# Mutating a nanobody against a DUF1330 domain-containing protein

The target is a DUF1330 domain-containing protein, or one domain of it: MAESKQARCAMTAYIIVEAVLHDPEKFGAYAKVVPDIVAEFGGEYLVLGGEQTPLEGDWGATRLVMHRWPSAEQAKAFWYSDAYEAAKPLRAGTGEFRVMLVDGLKQTPLE

The starting binder is a nanobody: EVQLVESGGGLVKPGGSLRLSCAASGRGLSIYDMAWFRQAPGKEREFVSAISNSGRTYYADSVKGRFTISRDNAKNSLYLQMNSLRAEDTAVYYCAALSPWRPPDDEGGVDYWGQGTLVTVSS

Predicted structure:
């Protein structure tokens, strides 16, 4: 049954990770478990180390991860969760990581 | 937590074709690079083909132009279309799910293996 209700605006948010891996083998332990945690908290991978084609500028050896989140609040719930805090040490010493949370554009769901 | 099951192997004459399938259960495949490896009797397992989580394809020189890899993330499936088969293609073919952080031809980066399906090419 389709309902015609005024949908509320949702503001998606994104976690962007810049990673330079020095020990991909050891990083594997982190990489194997984190996707389930992301899914548990409602996140969705948009980019997970996909092939990069530099179009302009020097991008270095940095690899990218992007998650989409229904809200910044859910992204923070993931980031500060007991599950993620327990997993984070698995990547210790495996590389250099910069992580930021970014607000998405305002979106109005269709009917 | 991902289980991979291959199918579609069999006996075929030289010049023939087979299509291998690999079905996943458990976690979905969309975040993985996927690959086929093969092992002929008495030989080391070798890379055949890979398809990245963004859809780029890679082929060993020995199969380039004859084999085509594809994936259908909605069906949690990986495929290998093998054409113009030769006797040297005889092997057990393994489906593999790999972390995208290692080269797709590096079996050391395989997180999950299938159990294999036998392809025999003989006259």
């Amino acid at each position: 049954m389709a309902e015609s209700k005024q949908a509320r605006c949702a503001m998606t948010a994104y976690i962007i990770v810049e990673a330079v891996l020095h020990d991909p083998e050891k990083f594997g332990a982190y990489a194997k478990v984190v996707p389930d945690i992301v899914a548990e908290f409602g996140g969705e991978y948009l980019v997970l180390g996909g092939e990069q084609t530099p179009l302009e500028g020097d991008w270095g050896a940095t690899r990218l991860v992007m998650h989409r989140w229904p809200s910044a609040e859910q992204a923070k719930a993931f980031w500060y969760s007991d599950a993620y805090e327990a997993a984070k040490p698995l990547r210790a010493g495996t590389g250099e990581f910069r992580v930021m949370l970014v607000d998405g554009l305002k979106q109005t769901p269709l009917e | 937590e991902v289980q991979l099951v291959e199918s579609g192997g069999g006996l075929v004459k030289p010049g023939g074709s087979l299509r291998l399938s690999c079905a996943a259960s458990g976690r979905g495949l969309s975040i993985y690079d996927m690959a086929w490896f093969r092992q002929a009797p008495g030989k080391e397992r070798e890379f055949v083909s890979a398809i990245s989580n963004s859809g780029r394809t890679y082929y060993a020189d020995s199969v380039k132009g004859r084999f085509t890899i594809s994936r259908d993330n909605a069906k949690n499936s990986l495929y290998l279309q093998m054409n113009s088969l030769r006797a040297e293609d005889t092997a057990v073919y393994y489906c593999a799910a790999l972390s995208p952080w290692r080269p797709p031809d590096d079996e050391g980066g395989v997180d999950y293996w299938g159990q294999g399906t036998l392809v025999t090419v003989s006259s």

Each chain is numbered sequentially, without an antibody numbering scheme. All structures and binding effects here are computed predictions, not experimental findings.

The target site combines a helical stretch, from Pro24 to Asp36, with neighboring strands and a loop bearing Glu51. In the binder's CDR1, Arg27 pairs with target Asp36, and Ile31 rests on a hydrophobic patch. CDR2 gathers around target Glu51. In CDR3, Trp101 lies against target Leu21, Phe27, Leu48, Gly49, Arg63 and Val65.

Every mutation is in the binder, and each trial is compared with the parent, the best design so far.

## Trial 1: Arg56 to Asn, Trp101 to Tyr, Asp111 to Gln

Modeling suggests that, with these mutations, the binder loses affinity. Tyr101 keeps most of tryptophan's partners but no longer reaches target Gly49. Asn56 hydrogen-bonds to target Glu51, where arginine packed, and Gln111 only grazes the helix. The smaller ring may fill its site less well, though its effect is not isolated. The starting design remains the parent.

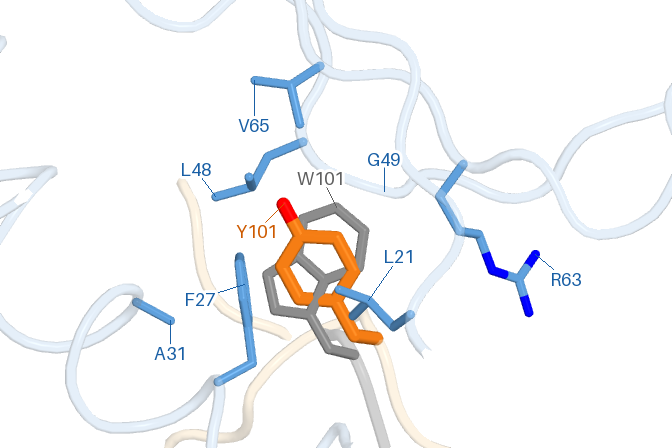
Trp101 to Tyr, with the old side chain gray, the new one orange, and target residues including Leu21, Phe27, Leu48 and Arg63 blue. The close-ups each come from a single predicted structure, whose polar contacts are dashed; some don't hold up in repeat predictions, and the text doesn't count them.

## Trial 2: Arg56 to His, Tyr58 to Ala, Arg102 to Tyr

The predicted effect is a large drop in binding, so the parent stays. Its Arg56 and Tyr58 engage target Glu51, and its Arg102 lies on target Pro24. Alanine cannot supply the hydrogen bond of Tyr58, but the variant has no reliable placement from which to read new contacts.

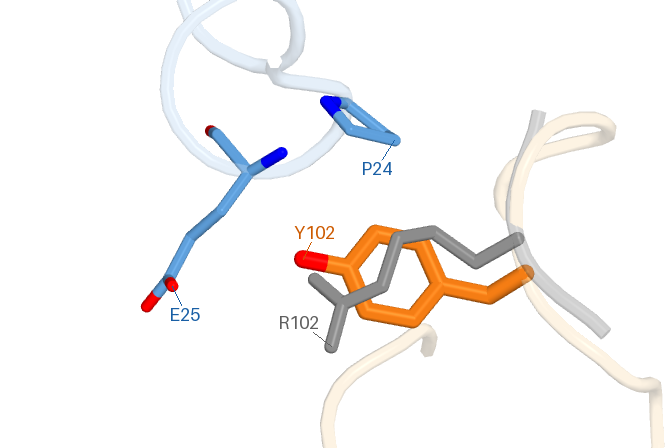
Arg102 to Tyr beside target Pro24 and Glu25.

## Trial 3: Arg27 to Lys, Ser54 to Asn

Next to the parent, this variant is predicted to bind far worse, and it is dropped. Binder Arg27 forms a salt bridge with target Asp36 and a hydrogen bond to the Lys32 backbone, while binder Ser54 bonds to target Glu51. Although charge and polarity are preserved, the binding mode becomes uncertain, so side-chain geometry may matter at one or both positions.

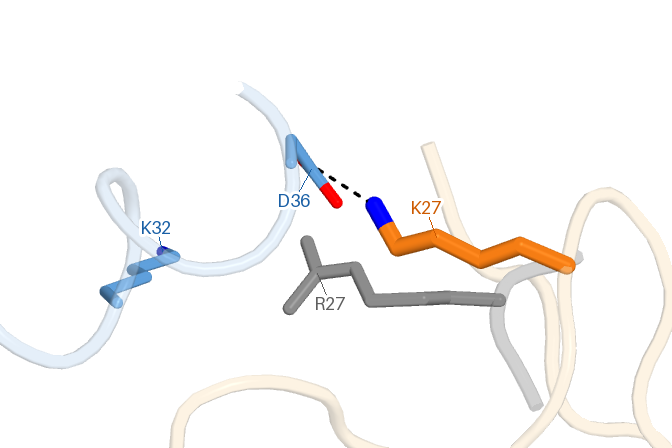
Arg27 to Lys near target Lys32 and Asp36.

## Trial 4: Arg56 to Ser

Owing to Arg56 to Ser, the modeled complex strengthens. Arginine lay against target Glu51, whereas serine has no lasting contact, and binder Ser52, Ser54 and Tyr58 also lose their hydrogen bonds to that glutamate. These losses do not explain the gain. The variant becomes the parent.

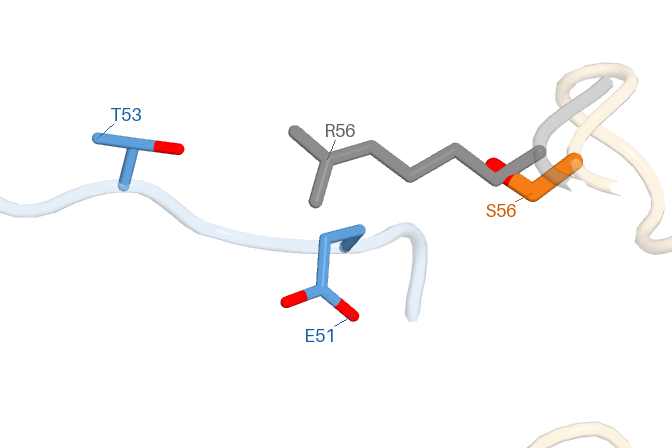
Arg56 to Ser with target Glu51 and Thr53.

## Trial 5: Arg27 to Met, Trp101 to Gly, Arg102 to Leu

Modeling suggests that these mutations cost the binder much of its affinity. No dependable pose emerges. Methionine cannot keep the salt bridge to target Asp36, glycine removes the whole ring that lay against target Leu21, Phe27 and their neighbors, and leucine replaces the arginine on target Pro24 and Glu25. Any of these could contribute, and none is kept.

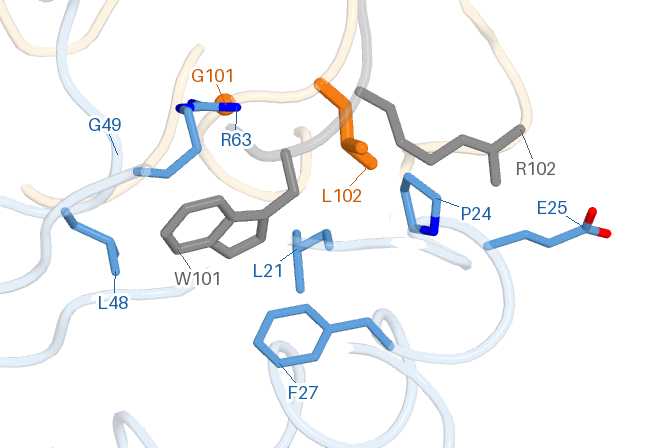
Trp101 to Gly and Arg102 to Leu, overlaid on the parent's pose, with target Leu21, Pro24, Glu25, Phe27 and Leu48.

## Trial 6: Ile31 to Thr, Arg102 to Tyr

With this pair, predicted binding falls sharply, and the parent is retained. Its Ile31 touches target Pro35, Tyr45 and Leu48, a nonpolar patch that may suit threonine poorly. However, the arginine on target Pro24 and Glu25 is replaced too, and the variant cannot be placed with confidence.

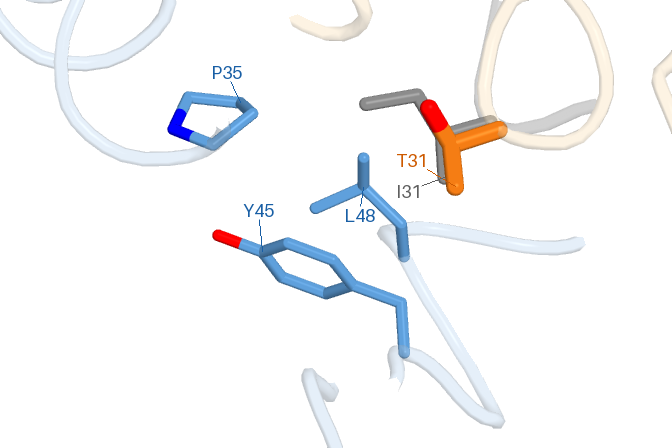
Ile31 to Thr, overlaid on the parent's pose, with target Pro35, Tyr45 and Leu48.

## Trial 7: Arg27 to Phe, Arg102 to Tyr

Compared with the parent, this variant is expected to bind far worse. Both arginines sat beside acidic target residues, Asp36 and Glu25 respectively, and neutral rings give up that charge complementarity. This is only a plausible cause, since the new pose is unresolved. The parent stands.

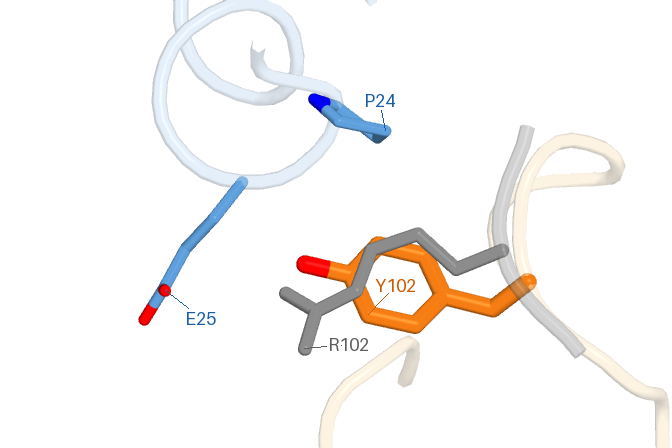
Arg102 to Tyr next to target Pro24 and Glu25.

## Trial 8: Ile31 to Leu, Ser99 to Asn

With these mutations, the computed complex weakens. Leu31 keeps isoleucine's target partners, Pro35, Tyr45 and Leu48. Asn99 brushes target Pro24, Gly28 and Ala31, where serine brushed only Ala31, and binder Glu1 loses a backbone hydrogen bond to target Asp36. Asparagine may fit awkwardly against the helix. The parent is unchanged.

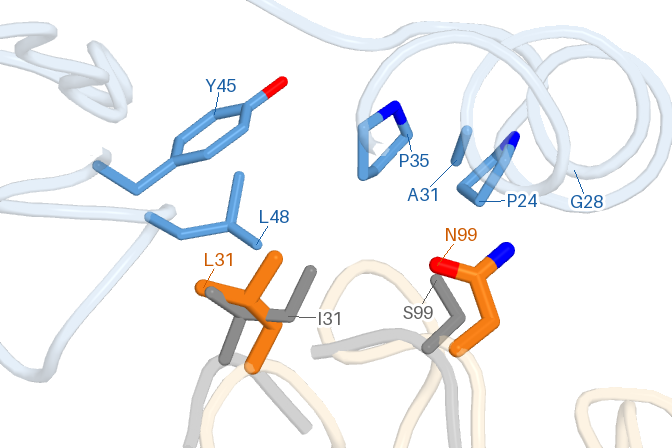
Ile31 to Leu and Ser99 to Asn among target Pro24, Gly28, Ala31, Pro35, Tyr45 and Leu48.

## Trial 9: Arg102 to Gln, Tyr112 to Ser

Modeling indicates a large loss of affinity upon these mutations, which are discarded. In the parent, Arg102 covers target Pro24 and Glu25, and Tyr112 leans on target Lys32. Shorter side chains may give up packing at both places, but the variant's contacts are too uncertain to tell.

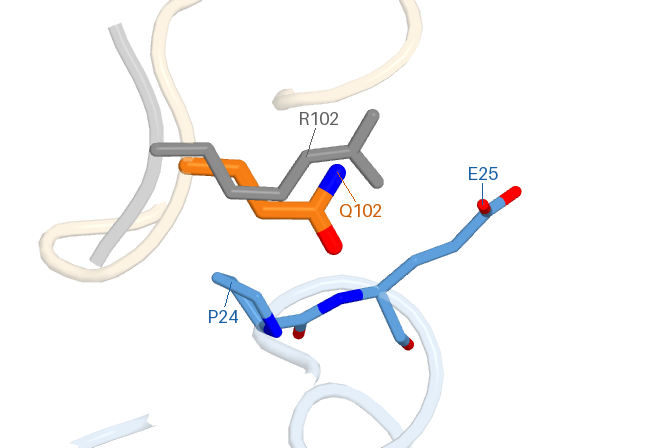
Arg102 to Gln beside target Pro24 and Glu25.

## Trial 10: Ser56 to Arg, Asp111 to Trp

The predicted effect of this pair is improved binding. Arg56 again lies against target Glu51, and binder Tyr58 regains its hydrogen bond there, while binder Glu1 loses its bond to target Asp36. Trp111 covers target Ala31 as well as Lys32, which aspartate already touched.

This new parent differs from the start only at position 111, so tryptophan accounts for the net gain so far. Its broad ring probably suits the alanine methyl group and the hydrocarbon stem of the lysine.

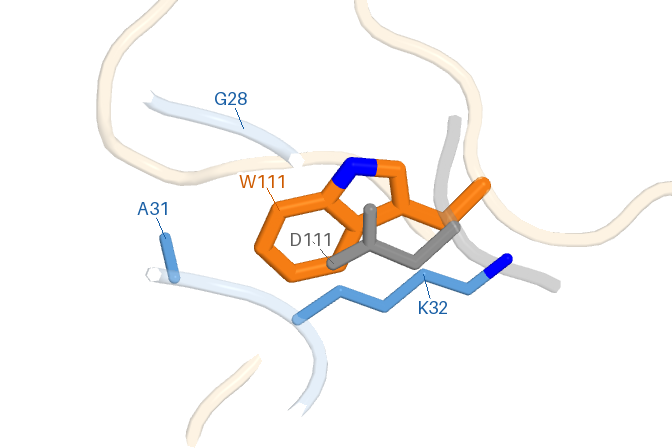
Asp111 to Trp with target Gly28, Ala31 and Lys32.

## Trial 11: Ile31 to Leu

Next to the parent, the Leu31 variant is predicted to bind about equally well. Isoleucine here touches target Pro35 and Leu48. Leucine adds target Tyr45, while binder Tyr112 loses its packing against target Lys32. The patch seems to accept either isomer, and the parent stays.

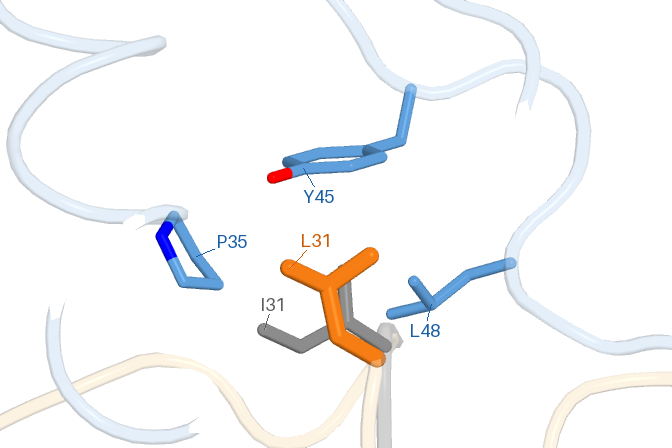
Ile31 to Leu against target Pro35, Tyr45 and Leu48.

## Trial 12: Ile31 to Met, Ser54 to Asn, Trp101 to Ala

Owing to this combination, the modeled complex weakens greatly, and no trustworthy pose remains. Alanine cannot fill the space that Trp101 occupies between the target's helix and strands. That is a likely cause, but the Ile31 packing on target Pro35 and Leu48 and the Ser54 bond to target Glu51 are also at stake. Nothing is carried forward.

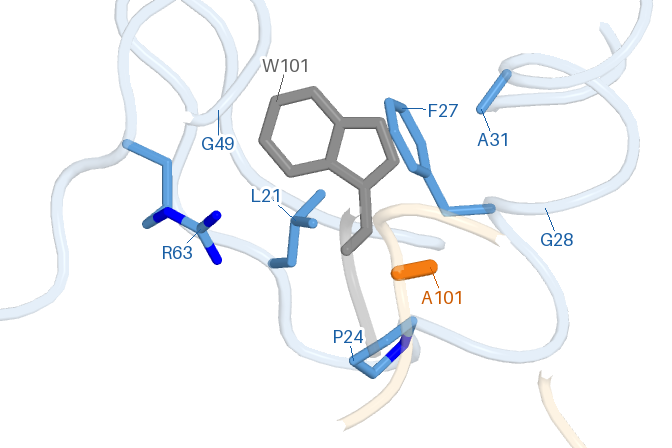
Trp101 to Ala, overlaid on the parent's pose, with target residues including Leu21, Phe27, Gly49 and Arg63.

## Trial 13: Arg102 to Leu

Modeling suggests that, upon Arg102 to Leu, the binder loses affinity. Leucine still touches target Pro24 and Glu25. Elsewhere, binder Glu1 and Arg27 gain contacts around target Asp36, while binder Asn53 loses its hydrogen bond to the target Leu48 backbone. That loss, or the missing positive charge near Glu25, may matter in this parent, which is retained.

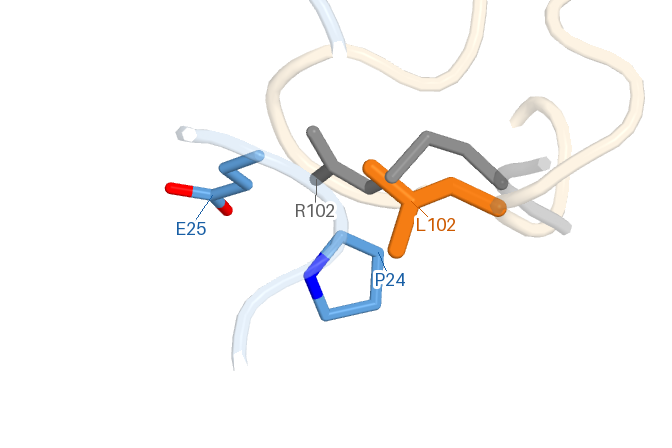
Arg102 to Leu with target Pro24 and Glu25.

## Trial 14: Ser30 to Arg, Ile31 to Leu

Together these mutations improve predicted binding, and both are kept. Ser30 had no stable partner, whereas Arg30 hydrogen-bonds to the backbone of target Tyr45. Leu31 again adds packing on Tyr45, and binder Tyr112 again leaves target Lys32. Since Leu31 alone makes little difference in trial 11, the gain probably comes from the long reach of Arg30.

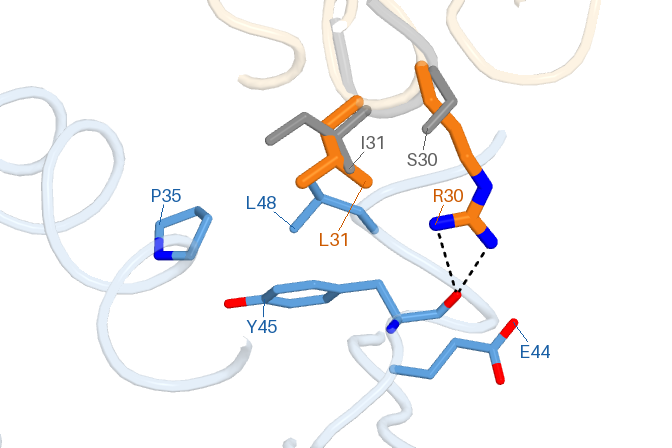
Ser30 to Arg and Ile31 to Leu with target Pro35, Glu44, Tyr45 and Leu48.

## Trial 15: Leu98 to Ile, Arg102 to Leu, Pro103 to Ala

This variant is predicted to bind better than the parent, and replaces it. Leu102 touches target Pro24 and Glu25, where arginine in this parent touched only Pro24. Positions 98 and 103 have no persistent target contact before or after. Because Leu102 alone is unfavorable in trial 13, its neighbors may reshape the loop to suit it, though CDR1 has also changed since then.

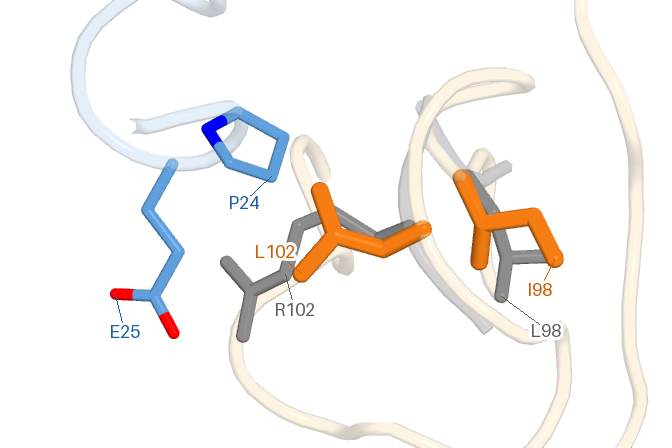
Arg102 to Leu and Leu98 to Ile, shown with target Pro24 and Glu25.

## Trial 16: Ser52 to Thr, Arg56 to Ser, Trp111 to Asp

With these mutations, the computed complex becomes much weaker, so the parent stays. Trp111 covered target Gly28, Ala31 and Lys32, whereas aspartate only skims Lys32. Ser56 trades packing on target Glu51 for a hydrogen bond, and position 52 still has no steady partner. As Ser56 alone is favorable in trial 4, losing tryptophan is the likeliest cause.

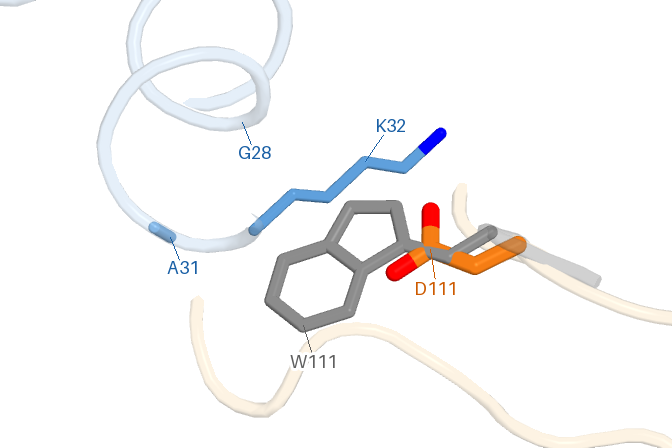
Trp111 to Asp beside target Gly28, Ala31 and Lys32.

## Trial 17: Asp106 to Gln, Gly108 to Ser

Modeling suggests that the binder roughly retains its affinity with this pair. Gln106 removes a negative charge close to target Glu25, and Ser108 packs against and hydrogen-bonds to that glutamate, which glycine hardly reached. The contacts look better yet bring no clear gain, perhaps because water competes for these polar groups. The parent is kept.

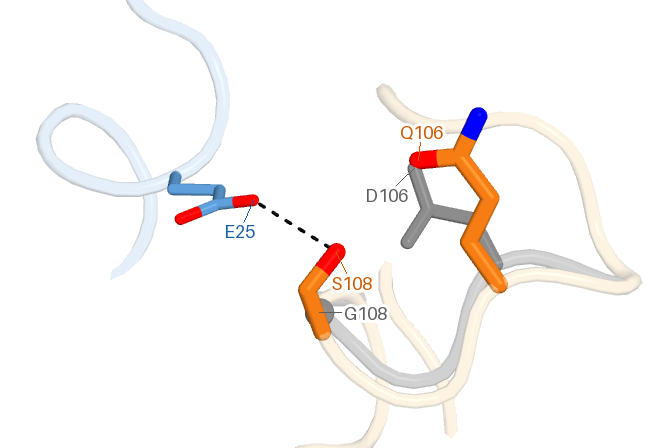
Gly108 to Ser and Asp106 to Gln with target Glu25.

## Trial 18: Leu102 to Tyr, Asp106 to Tyr, Gly108 to Asn

The predicted effect of these mutations is reduced binding. Tyr102 keeps leucine's packing on target Pro24 and Glu25 and adds a hydrogen bond to the Glu25 backbone. The like charge at binder position 106 disappears, and neither Tyr106 nor Asn108 holds a target contact. The contacts do not account for the decline, and the parent stands.

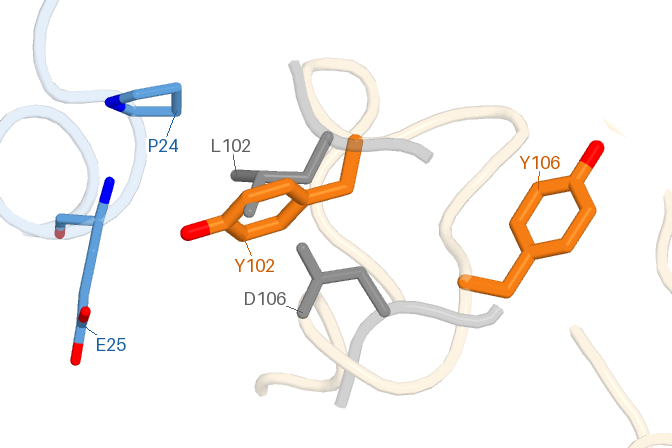
Leu102 to Tyr and Asp106 to Tyr with target Pro24 and Glu25.

## The final design

The best design comes from trial 15 and is predicted to bind far better than the start, with a confidently modeled interface. It carries Ser30 to Arg, Ile31 to Leu, Leu98 to Ile, Arg102 to Leu, Pro103 to Ala and Asp111 to Trp.

Its sequence is: EVQLVESGGGLVKPGGSLRLSCAASGRGLRLYDMAWFRQAPGKEREFVSAISNSGRTYYADSVKGRFTISRDNAKNSLYLQMNSLRAEDTAVYYCAAISPWLAPDDEGGVWYWGQGTLVTVSS

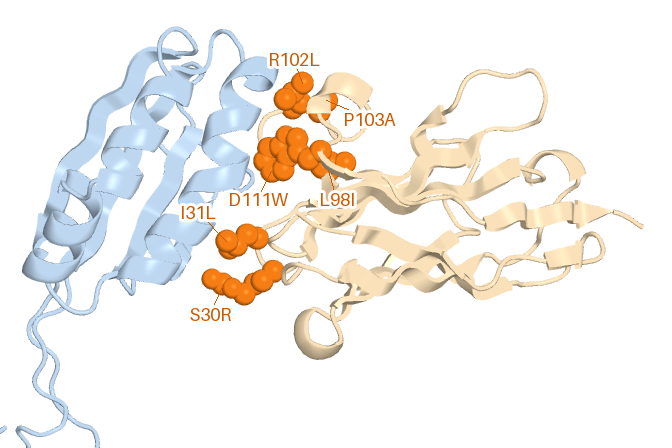
The final complex, with the target pale blue, the binder pale orange, and side chains that differ from the start as orange spheres.

## What this target wants from a binder

The predictions favor two tryptophans in CDR3: Trp101 in the largely hydrophobic site around target Leu21, Phe27, Leu48 and Val65, and Trp111 against target Gly28, Ala31 and Lys32. In CDR1, they favor Arg27 opposite target Asp36, Arg30 reaching the target Tyr45 backbone, and leucine or isoleucine at position 31. Support for Arg27 and Trp101 is indirect, as neither is mutated alone.

Around these, binder Asn53 bonds to the target Leu48 backbone, the binder Pro100 backbone bonds to target Arg63, and binder Tyr112 rests on target Lys32. Binder Arg56 and Tyr58 meet target Glu51, though serine can also serve at 56. Position 102 depends on context, with leucine favored only alongside Ile98 and Ala103.

The predictions argue against shrinking either tryptophan, replacing Arg27, or putting tyrosine at 102, although each is tested only in combination. They also discourage judging a design by its hydrogen bonds, since new ones to target Glu25 or Glu51 do not reliably improve predicted binding.